Changes to an antibody Fv against the Tir chaperone CesT

The target is the Tir chaperone protein (CesT) from Variovorax: MSEARSPWREQFIDLALELRRQAGKPAASFQDAPDAPIGMKFHLDGVLFQVTHLDGTGTAADRFLLRCHFGPMPADQMDDALEQALSLNLGMARSGSGVLGIDESLDHLVYSCFVSLRGATHENISEALGDLARLAHEWRAAHAVTLH

The starting Fv, with its heavy chain (HC) and light chain (LC) each numbered sequentially, is: VH: DVQLQESGPSLVKPSQTLSLTCSVTGDSRSARGMSWIRKFPGNRLEYMGYVVTPFFIDYNPSLKSRISITRDTSKNQYYLDLNSVTTEDTATYYCANLPYGYWGQGTLVTVSA VL: DIVLTQSPATLSVTPGNSVSLSCRASQSVSNHLHWYQQKSHESPRLLIKAASTLESGIPSRFSGSGSGTDFTLSINSVETEDFGMYFCQQKNFLLVTFGGGTKLEIK

In silico complex, binder last:
């Protein structure tokens, strides 16, 4: 017998589909295995986001992984951008925030964090994603990054 | 239009926690997060940290785990806690939205026995 | 870490004369260098952003120049309301540092 979806997996699916709908994407129906990772990508204000629910049945099912693509690494400022990211990681480790890293397939600076589903609503998640998108645009402006 | 106001105690004893609040009035949705900055006697300015969302907060590494910055969106307030203060933490504390030029009035905090 | 060194520490000037204040960065900050004025008992006020762009409402006697590591704030024909502290500040994304300041005082 397959396991039923946890309430946390169902909450994640509802949140993800609502974020997709607000991004102007058509409604979609997703089938998944309860214990396999599921996720989706979308854009908000020209910023690429990925949300992933890693474990639908485990003790970490009450959270999802958020990735926010700040933008492509600046080739002419690479050393400075890397030093900045490492310095920010040191500060963010102390705050319990996420981490900055590089997505090797896109050569993007990416912010990754876990977000709790406890008390998560479409409204409070959408607000936080908008603030992260603004932060991504600040990073692009500081490094003169242009996206295509 | 955005206005910023710091509040909290003006006197704190050594080893205690300094706790300050930044209250935002006006259109806070146009603000791009909030920085805390302090000015020491002798006019040196130090960036302390920045918060943009409940899950994105950055600290100046020089503050060594003593600092905590949080945001309450429902109250339009930002909070600063600085633990284990010493007399060297005596300063005027500002909240600011850099680089947009919005600064609070500042609040002087003296750390002494 | 980027260090901003301002010179001179104190500058005495007679109103009507012109002055230049220096800010030197320990490594290139491109044009991400900003200038602030702070008078006694006031909050800092942004004067110049991005090395040379005059902020709205700031008198045209203020100007900024430079790029990379060497930056200058110029005040043409100093007025009595111009006396106070002047700070340079760099902001590369979230990481912010300030110069030590130049005090402009009446001669």
């Amino acid at each position: 017998m397959s396991e039923a979806r946890s309430p946390w997996r169902e909450q994640f699916i509802d949140l993800a589909l609502e974020l997709r709908r607000q991004a102007g994407k058509p409604a979609a129906s997703f089938q998944d295995a309860p214990d396999a990772p599921i996720g989706m990508k979308f854009h908000l204000d020209g910023v690429l986001f990925q949300v992933t629910h890693l474990d639908g049945t485990g003790t970490a099912a009450d959270r999802f992984l958020l990735r926010c693509h700040f933008g492509p690494m600046p080739a002419d400022q690479m050393d400075d951008a890397l030093e900045q990211a490492l310095s920010l990681n040191l500060g963010m480790a102390r705050s319990g925030s996420g981490v900055l890293g590089i997505d090797e397939s896109l050569d993007h600076l990416v912010y990754s964090c876990f977000v709790s589903l406890r008390g998560a609503t479409h409204e409070n998640i959408s607000e936080a994603l908008g603030d992260l998108a603004r932060l991504a645009h600040e990073w692009r402006a500081a490094h003169a990054v242009t996206l295509h | 239009d955005v206005q910023l106001q710091e509040s909290g105690p003006s006197l704190v004893k050594p080893s205690q926690t300094l706790s300050l609040t930044c209250s935002v009035t006006g259109d806070s949705r146009s603000a791009r997060g909030m920085s805390w900055i302090r000015k020491f006697p002798g006019n040196r300015l130090e960036y302390m940290g920045y918060v943009v969302t409940p899950f994105f907060i950055d600290y100046n590494p020089s503050l060594k785990s003593r600092i905590s910055i949080t945001r309450d969106t429902s109250k339009n307030q930002y909070y600063l806690d600085l633990n284990s203060v010493t007399t060297e933490d005596t300063a005027t504390y500002y909240c600011a939205n850099l680089p947009y030029g919005y600064w609070g009035q500042g609040t002087l905090v003296t750390v002494s026995a | 870490d980027i260090v901003l060194t301002q010179s001179p520490a104190t500058l005495s000037v007679t109103p009507g004369n012109s002055v230049s204040l220096s800010c030197r960065a320990s490594q290139s900050v491109s044009n991400h260098l900003h200038w602030y004025q702070q008078k006694s008992h006031e909050s800092p006020r942004l004067l110049i952003k991005a090395a040379s762009t005059l902020e709205s409402g700031i008198p045209s006697r203020f100007s900024g120049s430079g790029s990379g590591t060497d930056f200058t704030l110029s005040i043409n024909s100093v007025e009595t309301e111009d006396f106070g502290m002047y700070f340079c500040q760099q902001k590369n994304f979230l990481l912010v540092t300030f110069g030590g300041g130049t005090k402009l005082e009446i001669k």

Every structure and every shift in binding described here is a prediction, not a measurement.

The HC Y50R mutant is expected to bind the target less avidly than the parent sequence, here the starting design. HC Tyr50, in CDR-H2, only grazes target Leu135 and Glu138. Arginine might pair with the glutamate, but it would also put a charge beside the leucine. The variant has no reliable pose, so the cause stays uncertain.

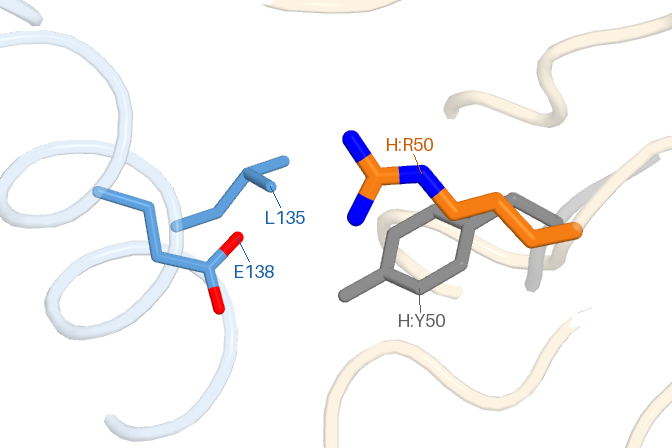
HC Y50R is overlaid on the parent pose near target Leu135 and Glu138, with the old side chain gray, the new one orange and target residues blue. Dashes in these pictures mark polar contacts in a single prediction; only those that persist from model to model count as bonds in the text.

In silico, the LC F93L variant's affinity declines relative to the parent sequence. LC Phe93, in CDR-L3, rests against target Phe70, Gln84, Leu88, Leu135, Glu138 and Trp139, a largely hydrophobic pocket. The leucine variant cannot be placed with confidence, but the result suggests that the pocket needs the size or flat face of a ring as well as hydrophobicity.

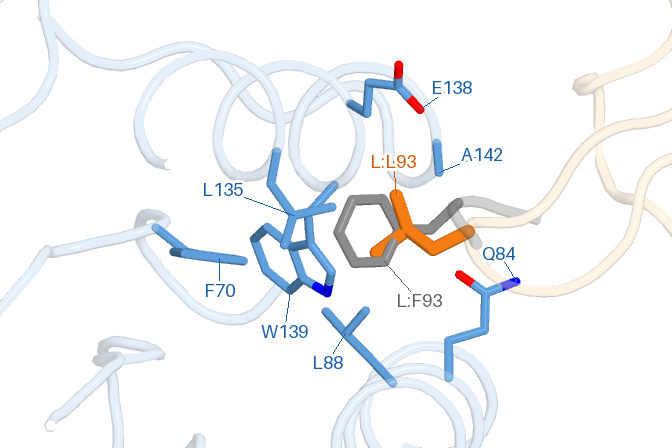
LC F93L is shown with target Phe70, Leu88, Leu135 and Trp139.

Predicted binding after HC T53M is worse than that of the parent sequence. HC Thr53, in CDR-H2, fits against Ala128, Asp131 and Leu132 on a target helix. Methionine is longer and more flexible and may not find room there, though its position remains unresolved.

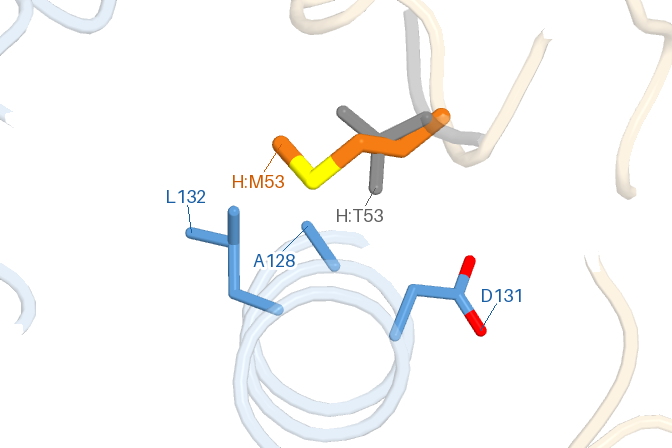
HC T53M is shown with target Ala128, Asp131 and Leu132.

What is modeled next is HC T53Y and F56E with LC H32F, and the combination appears to impair binding. Tyrosine adds bulk where HC Thr53 meets the helix. Glutamate puts a charge where HC Phe56 lies against target Met92, Tyr111, Leu132 and Leu135, and phenylalanine replaces LC His32 of CDR-L1 beside target Ala142. Either HC change could plausibly hurt, but the step yields no dependable structure and does not separate the three.

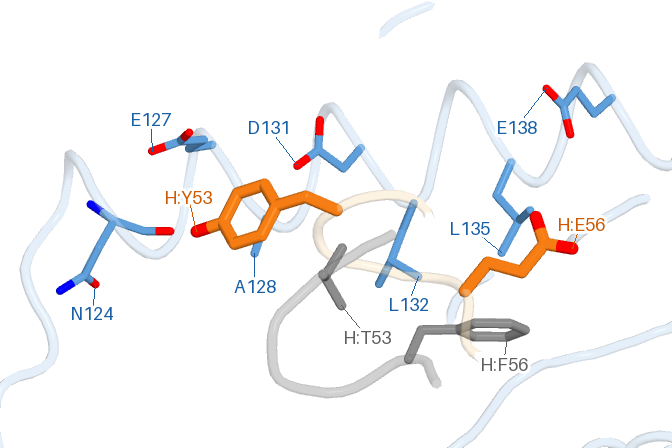
HC F56E and T53Y are overlaid on the parent pose near target Ala128, Asp131, Leu132 and Leu135.

With LC F93G, L94E and L95N, the predicted affinity for the target falls. Besides the ring of LC Phe93, this step removes LC Leu94, which contacts target Leu88 and Leu135, and LC Leu95, which covers target Gln84, Ser87 and Leu88. No clear binding mode emerges. The likely cause is the combined loss of CDR-L3's hydrophobic surface.

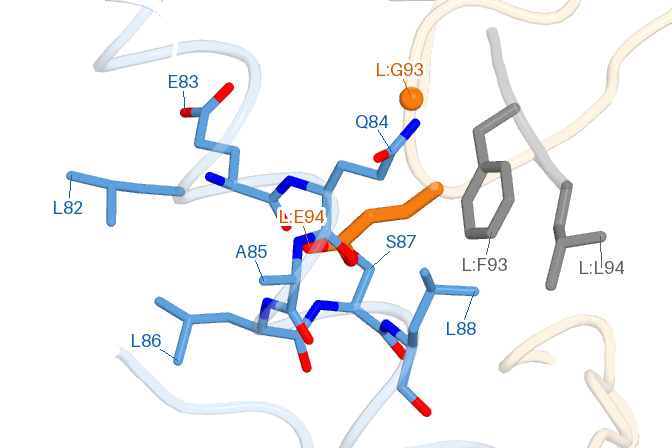
LC F93G and L94E are overlaid on the parent pose near target Gln84, Ser87 and Leu88.

The thing to know about HC V52A is that it strengthens the modeled interaction. HC Val52 presses against target Asp131, whereas alanine only brushes Asp131 and Leu135. Less contact does not obviously explain a gain, although a smaller nonpolar group may crowd the carboxylate less. HC V52A joins the parent sequence.

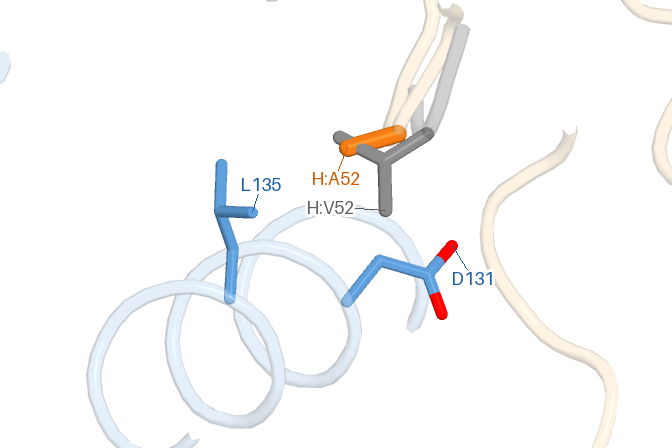
HC V52A is shown with target Asp131 and Leu135.

The LC F93D mutant is expected to bind far less avidly than the parent sequence. Aspartate cannot fill the space the ring occupies among target Phe70, Leu88, Leu135 and Trp139, and it would bring a negative charge close to target Glu138. The complex is too uncertain to inspect, but the loss fits a pocket that prefers a large, nonpolar occupant.

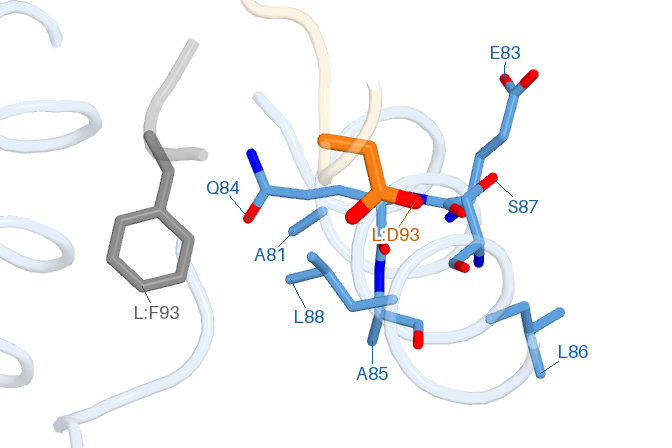
LC F93D is overlaid on the parent pose near target Gln84, Ser87 and Leu88.

In silico, the LC N92R variant's affinity drops sharply relative to the parent sequence. LC Asn92, in CDR-L3, hydrogen bonds to target Gln84 through its backbone, which arginine could in principle do too. With no trustworthy pose for the variant, the contacts do not explain the loss.

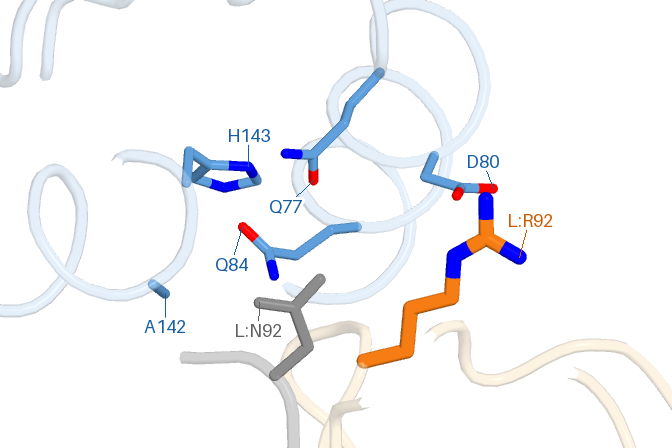
LC N92R is overlaid on the parent pose near target Asp80 and Gln84.

Predicted binding after HC F56R is much worse than that of the parent sequence. The CDR-H2 ring of HC Phe56 sits among target Met92, Tyr111, Leu132 and Leu135, and the arginine variant finds no convincing arrangement. Burying a charge in that patch is probably costly, which would also fit the earlier combination containing glutamate here.

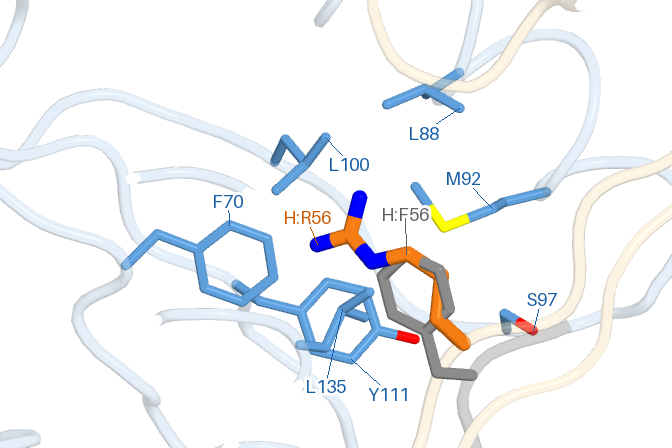
HC F56R is overlaid on the parent pose near target Met92, Tyr111 and Leu135.

Modeled together, HC P99Y, LC N31S and LC H32N appear to leave binding essentially unaffected. At HC position 99, in CDR-H3, tyrosine leans on target Glu138 as proline does. Neither residue at LC position 31 keeps a steady hold on the target, and asparagine at LC position 32 gives up only the histidine's glancing contact with target Gln77 and Ala142. These positions seem tolerant, and the changes are not kept.

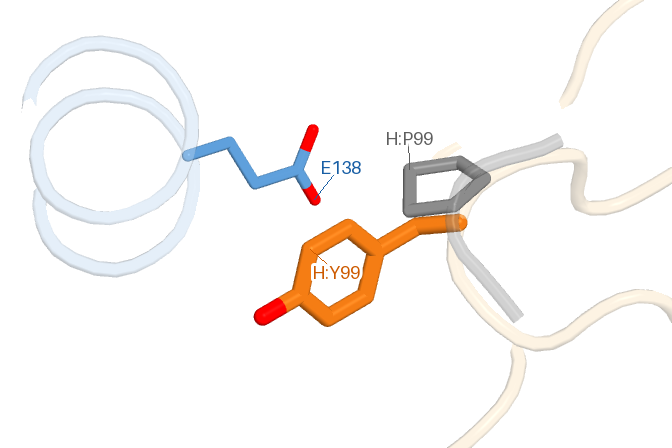
HC P99Y is shown with target Glu138.

With HC P54Q, the predicted affinity rises. HC Pro54 has no consistent target contact, while glutamine just reaches target Asn124 and Ala128. Meanwhile, HC Arg32 loses its packing against target Glu127, and HC Phe55 draws away from target Leu66 and Leu132. The contacts alone do not account for the gain, though removing proline may let CDR-H2 relax. HC P54Q is carried forward.

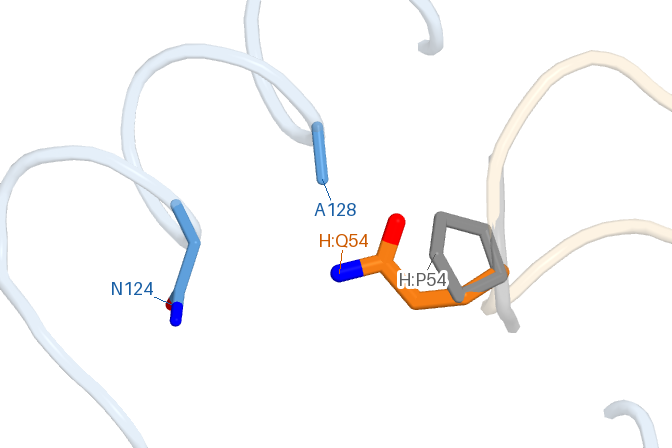
HC P54Q is shown with target Asn124 and Ala128.

The thing to know about HC D58L and Y100N with LC N92R is that together they greatly strengthen the modeled interaction. HC Asp58, in CDR-H2, only skims target Leu88, Gly91 and Met92, whereas leucine nestles against them, a better chemical match for a nonpolar stretch of helix. LC Arg92 trades the backbone bond to target Gln84 for a salt bridge with target Asp80. HC position 100, in CDR-H3, makes no lasting contact before or after. The packing that HC Arg32 and Phe55 lost in the previous step also returns.

No single change can take the credit. LC N92R alone is strongly unfavorable in an earlier parent sequence, so either its effect depends on the surrounding residues or the other changes outweigh it. All three join the parent sequence.

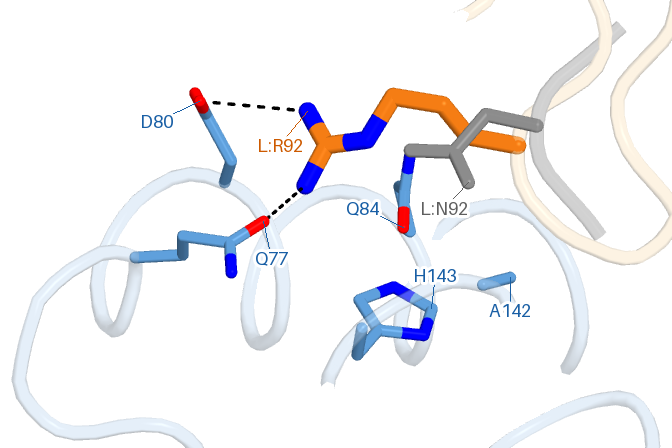
LC N92R is shown with target Asp80 and Gln84.

The LC H32F mutant is expected to bind about as well as the parent sequence. LC His32 now hydrogen bonds to the backbone of target Ala142. Phenylalanine packs against that residue instead, and LC Arg92 gains contact with target His143. The exchange of a polar bond for packing looks roughly even, and histidine stays.

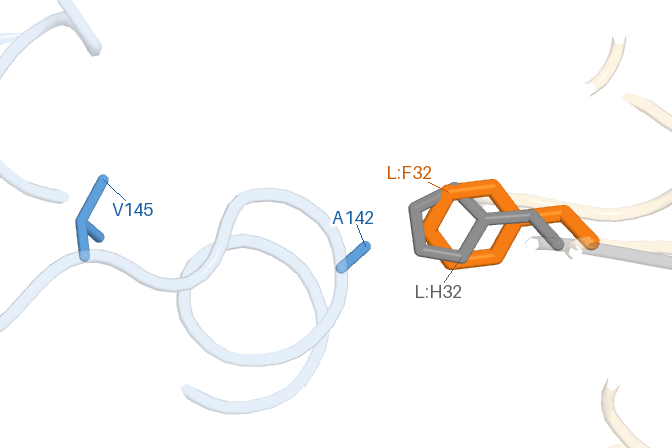
LC H32F is shown with target Ala142 and Val145.

In silico, the affinity of the variant with HC I57L, LC R92P and LC L95P declines steeply relative to the parent sequence. HC Leu57, in CDR-H2, preserves the isoleucine's backbone bonds to target Ser95 and Ser97 and its packing on Ser95. LC Pro92 meets target Ala142 but forfeits the Asp80 salt bridge, and LC Pro95 keeps target Ser87 while losing Gln84 and Leu88. LC Phe93 also slips off target Phe70, and LC Leu94 off target Leu135. New contacts elsewhere, including a salt bridge from LC Lys91 to target Glu83, do not compensate. The prolines may distort CDR-L3, though neither is tested alone.

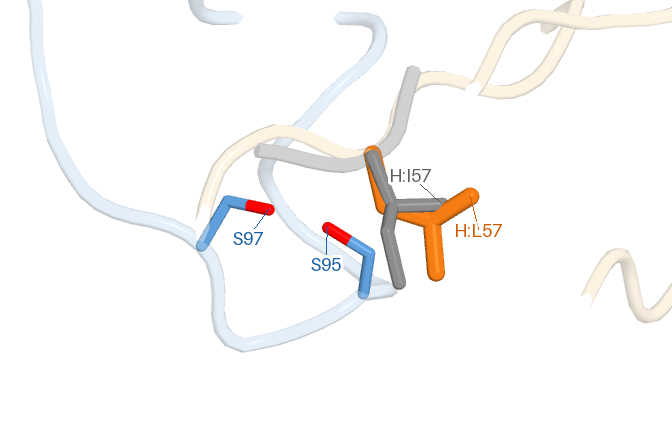
HC I57L is shown with target Ser95 and Ser97.

Predicted binding after HC I57D, HC L58Q and LC L94V is far worse than that of the parent sequence. Aspartate replaces the side chain resting on target Ser95, glutamine brings a polar group to target Leu88, Gly91 and Met92, and valine shortens the reach toward target Leu135. Each could erode hydrophobic packing, but the variant's placement is unreliable and their shares are unknown.

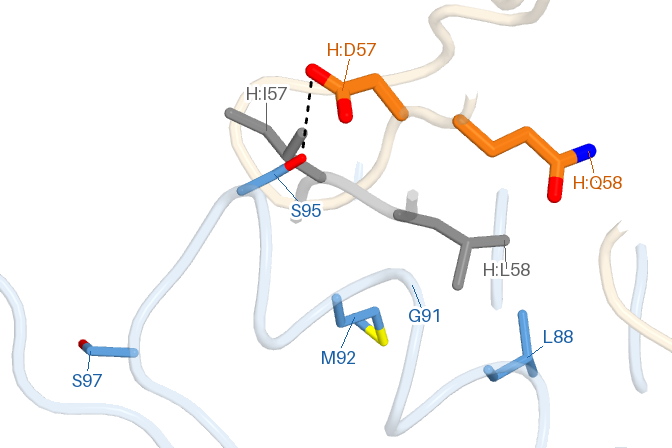
HC I57D and L58Q are shown with target Leu88, Gly91, Met92, Ser95 and Ser97.

What is modeled in this step is HC L58M, and it appears to leave binding about the same. Methionine covers target Leu88, Gly91 and Met92 as leucine does, and LC Arg92 picks up contact with target Ala142 and His143. The patch seems to accept either nonpolar side chain, and leucine remains.

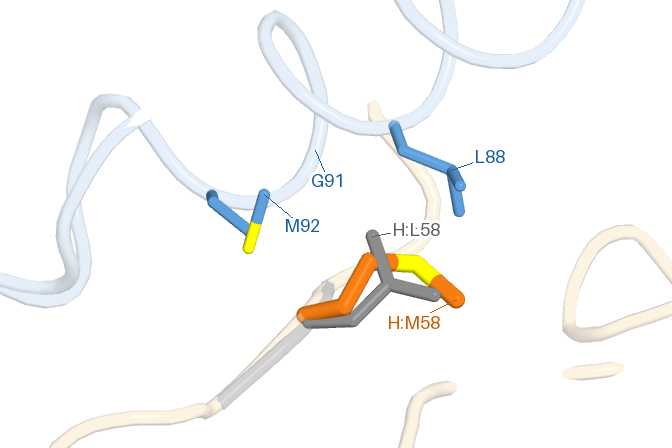
HC L58M is shown with target Leu88, Gly91 and Met92.

With HC R32L, HC I57V and LC F93Y, the predicted affinity falls. HC Arg32, in CDR-H1, forms salt bridges with target Glu127 and Asp131 despite lying near the like charge of target Arg134. Leucine gives these up and only grazes Arg134. HC Val57 retains the contacts with the target's serines. LC Tyr93 keeps most of the pocket contacts but hydrogen bonds to the backbone of target Leu135 instead of packing on that residue. LC Leu94 also loses Leu135, and LC His32 loses its bond to target Ala142. The missing salt bridges are a plausible cause, but the step does not isolate them.

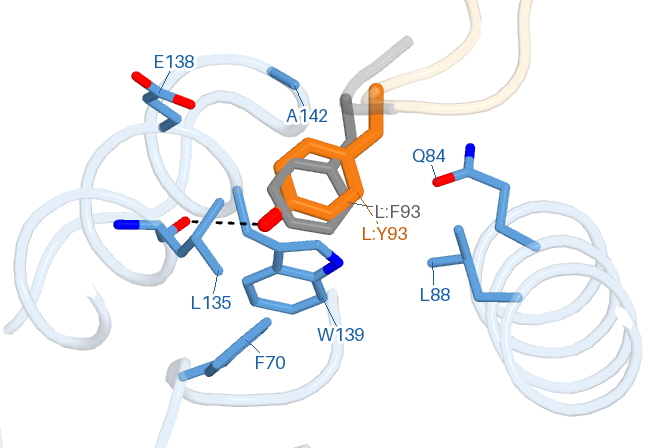
LC F93Y is shown with target Phe70, Leu88, Leu135, Glu138 and Trp139.

The best design overall carries HC V52A, P54Q, D58L and Y100N with LC N92R. It has a confidently modeled interface and is predicted to bind far better than the starting design.

Its sequence is: VH: DVQLQESGPSLVKPSQTLSLTCSVTGDSRSARGMSWIRKFPGNRLEYMGYVATQFFILYNPSLKSRISITRDTSKNQYYLDLNSVTTEDTATYYCANLPNGYWGQGTLVTVSA VL: DIVLTQSPATLSVTPGNSVSLSCRASQSVSNHLHWYQQKSHESPRLLIKAASTLESGIPSRFSGSGSGTDFTLSINSVETEDFGMYFCQQKRFLLVTFGGGTKLEIK

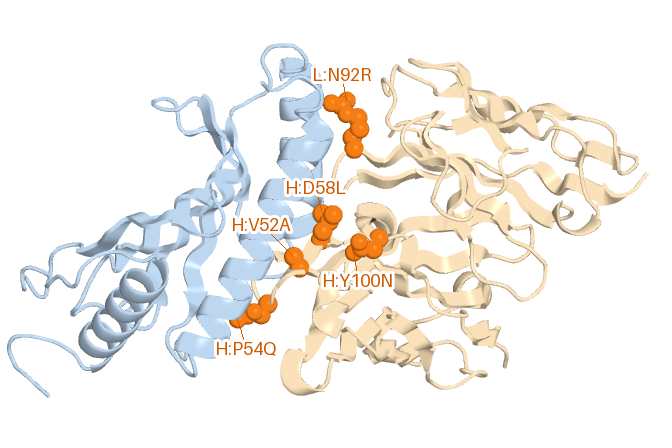
The final complex is shown with the target pale blue, the binder pale orange and the side chains that differ from the start as orange spheres.

The predictions favor a binder that covers CesT's hydrophobic surface with CDR-H2 and CDR-L3. They favor phenylalanine at LC position 93, against target Phe70, Leu88, Leu135 and Trp139, and at HC position 56, against target Met92, Tyr111, Leu132 and Leu135. HC Phe55, never varied, extends this packing to target Leu66, Cys113 and Val115. Leucine or methionine suits HC position 58, and the leucines at LC positions 94 and 95 are best retained. Small side chains are favored along the Asp131 helix, with alanine at HC position 52 and threonine at 53, and glutamine is preferred to proline at 54.

Around this core, the best model pairs HC Arg32 with target Glu127 and Asp131, HC Arg71 with Asp131, and LC Arg92 with target Asp80, although that last arginine is favored only alongside the changes it arrives with. The backbone at HC position 57 holds the target's Ser95 and Ser97 loop with isoleucine, leucine or valine in place. The predictions weigh against charges at HC position 56 or LC position 93, a smaller side chain at LC position 93, extra bulk at HC position 53 and arginine at HC position 50. On the weaker evidence of combined changes, they also discourage prolines in CDR-L3 and the removal of HC Arg32.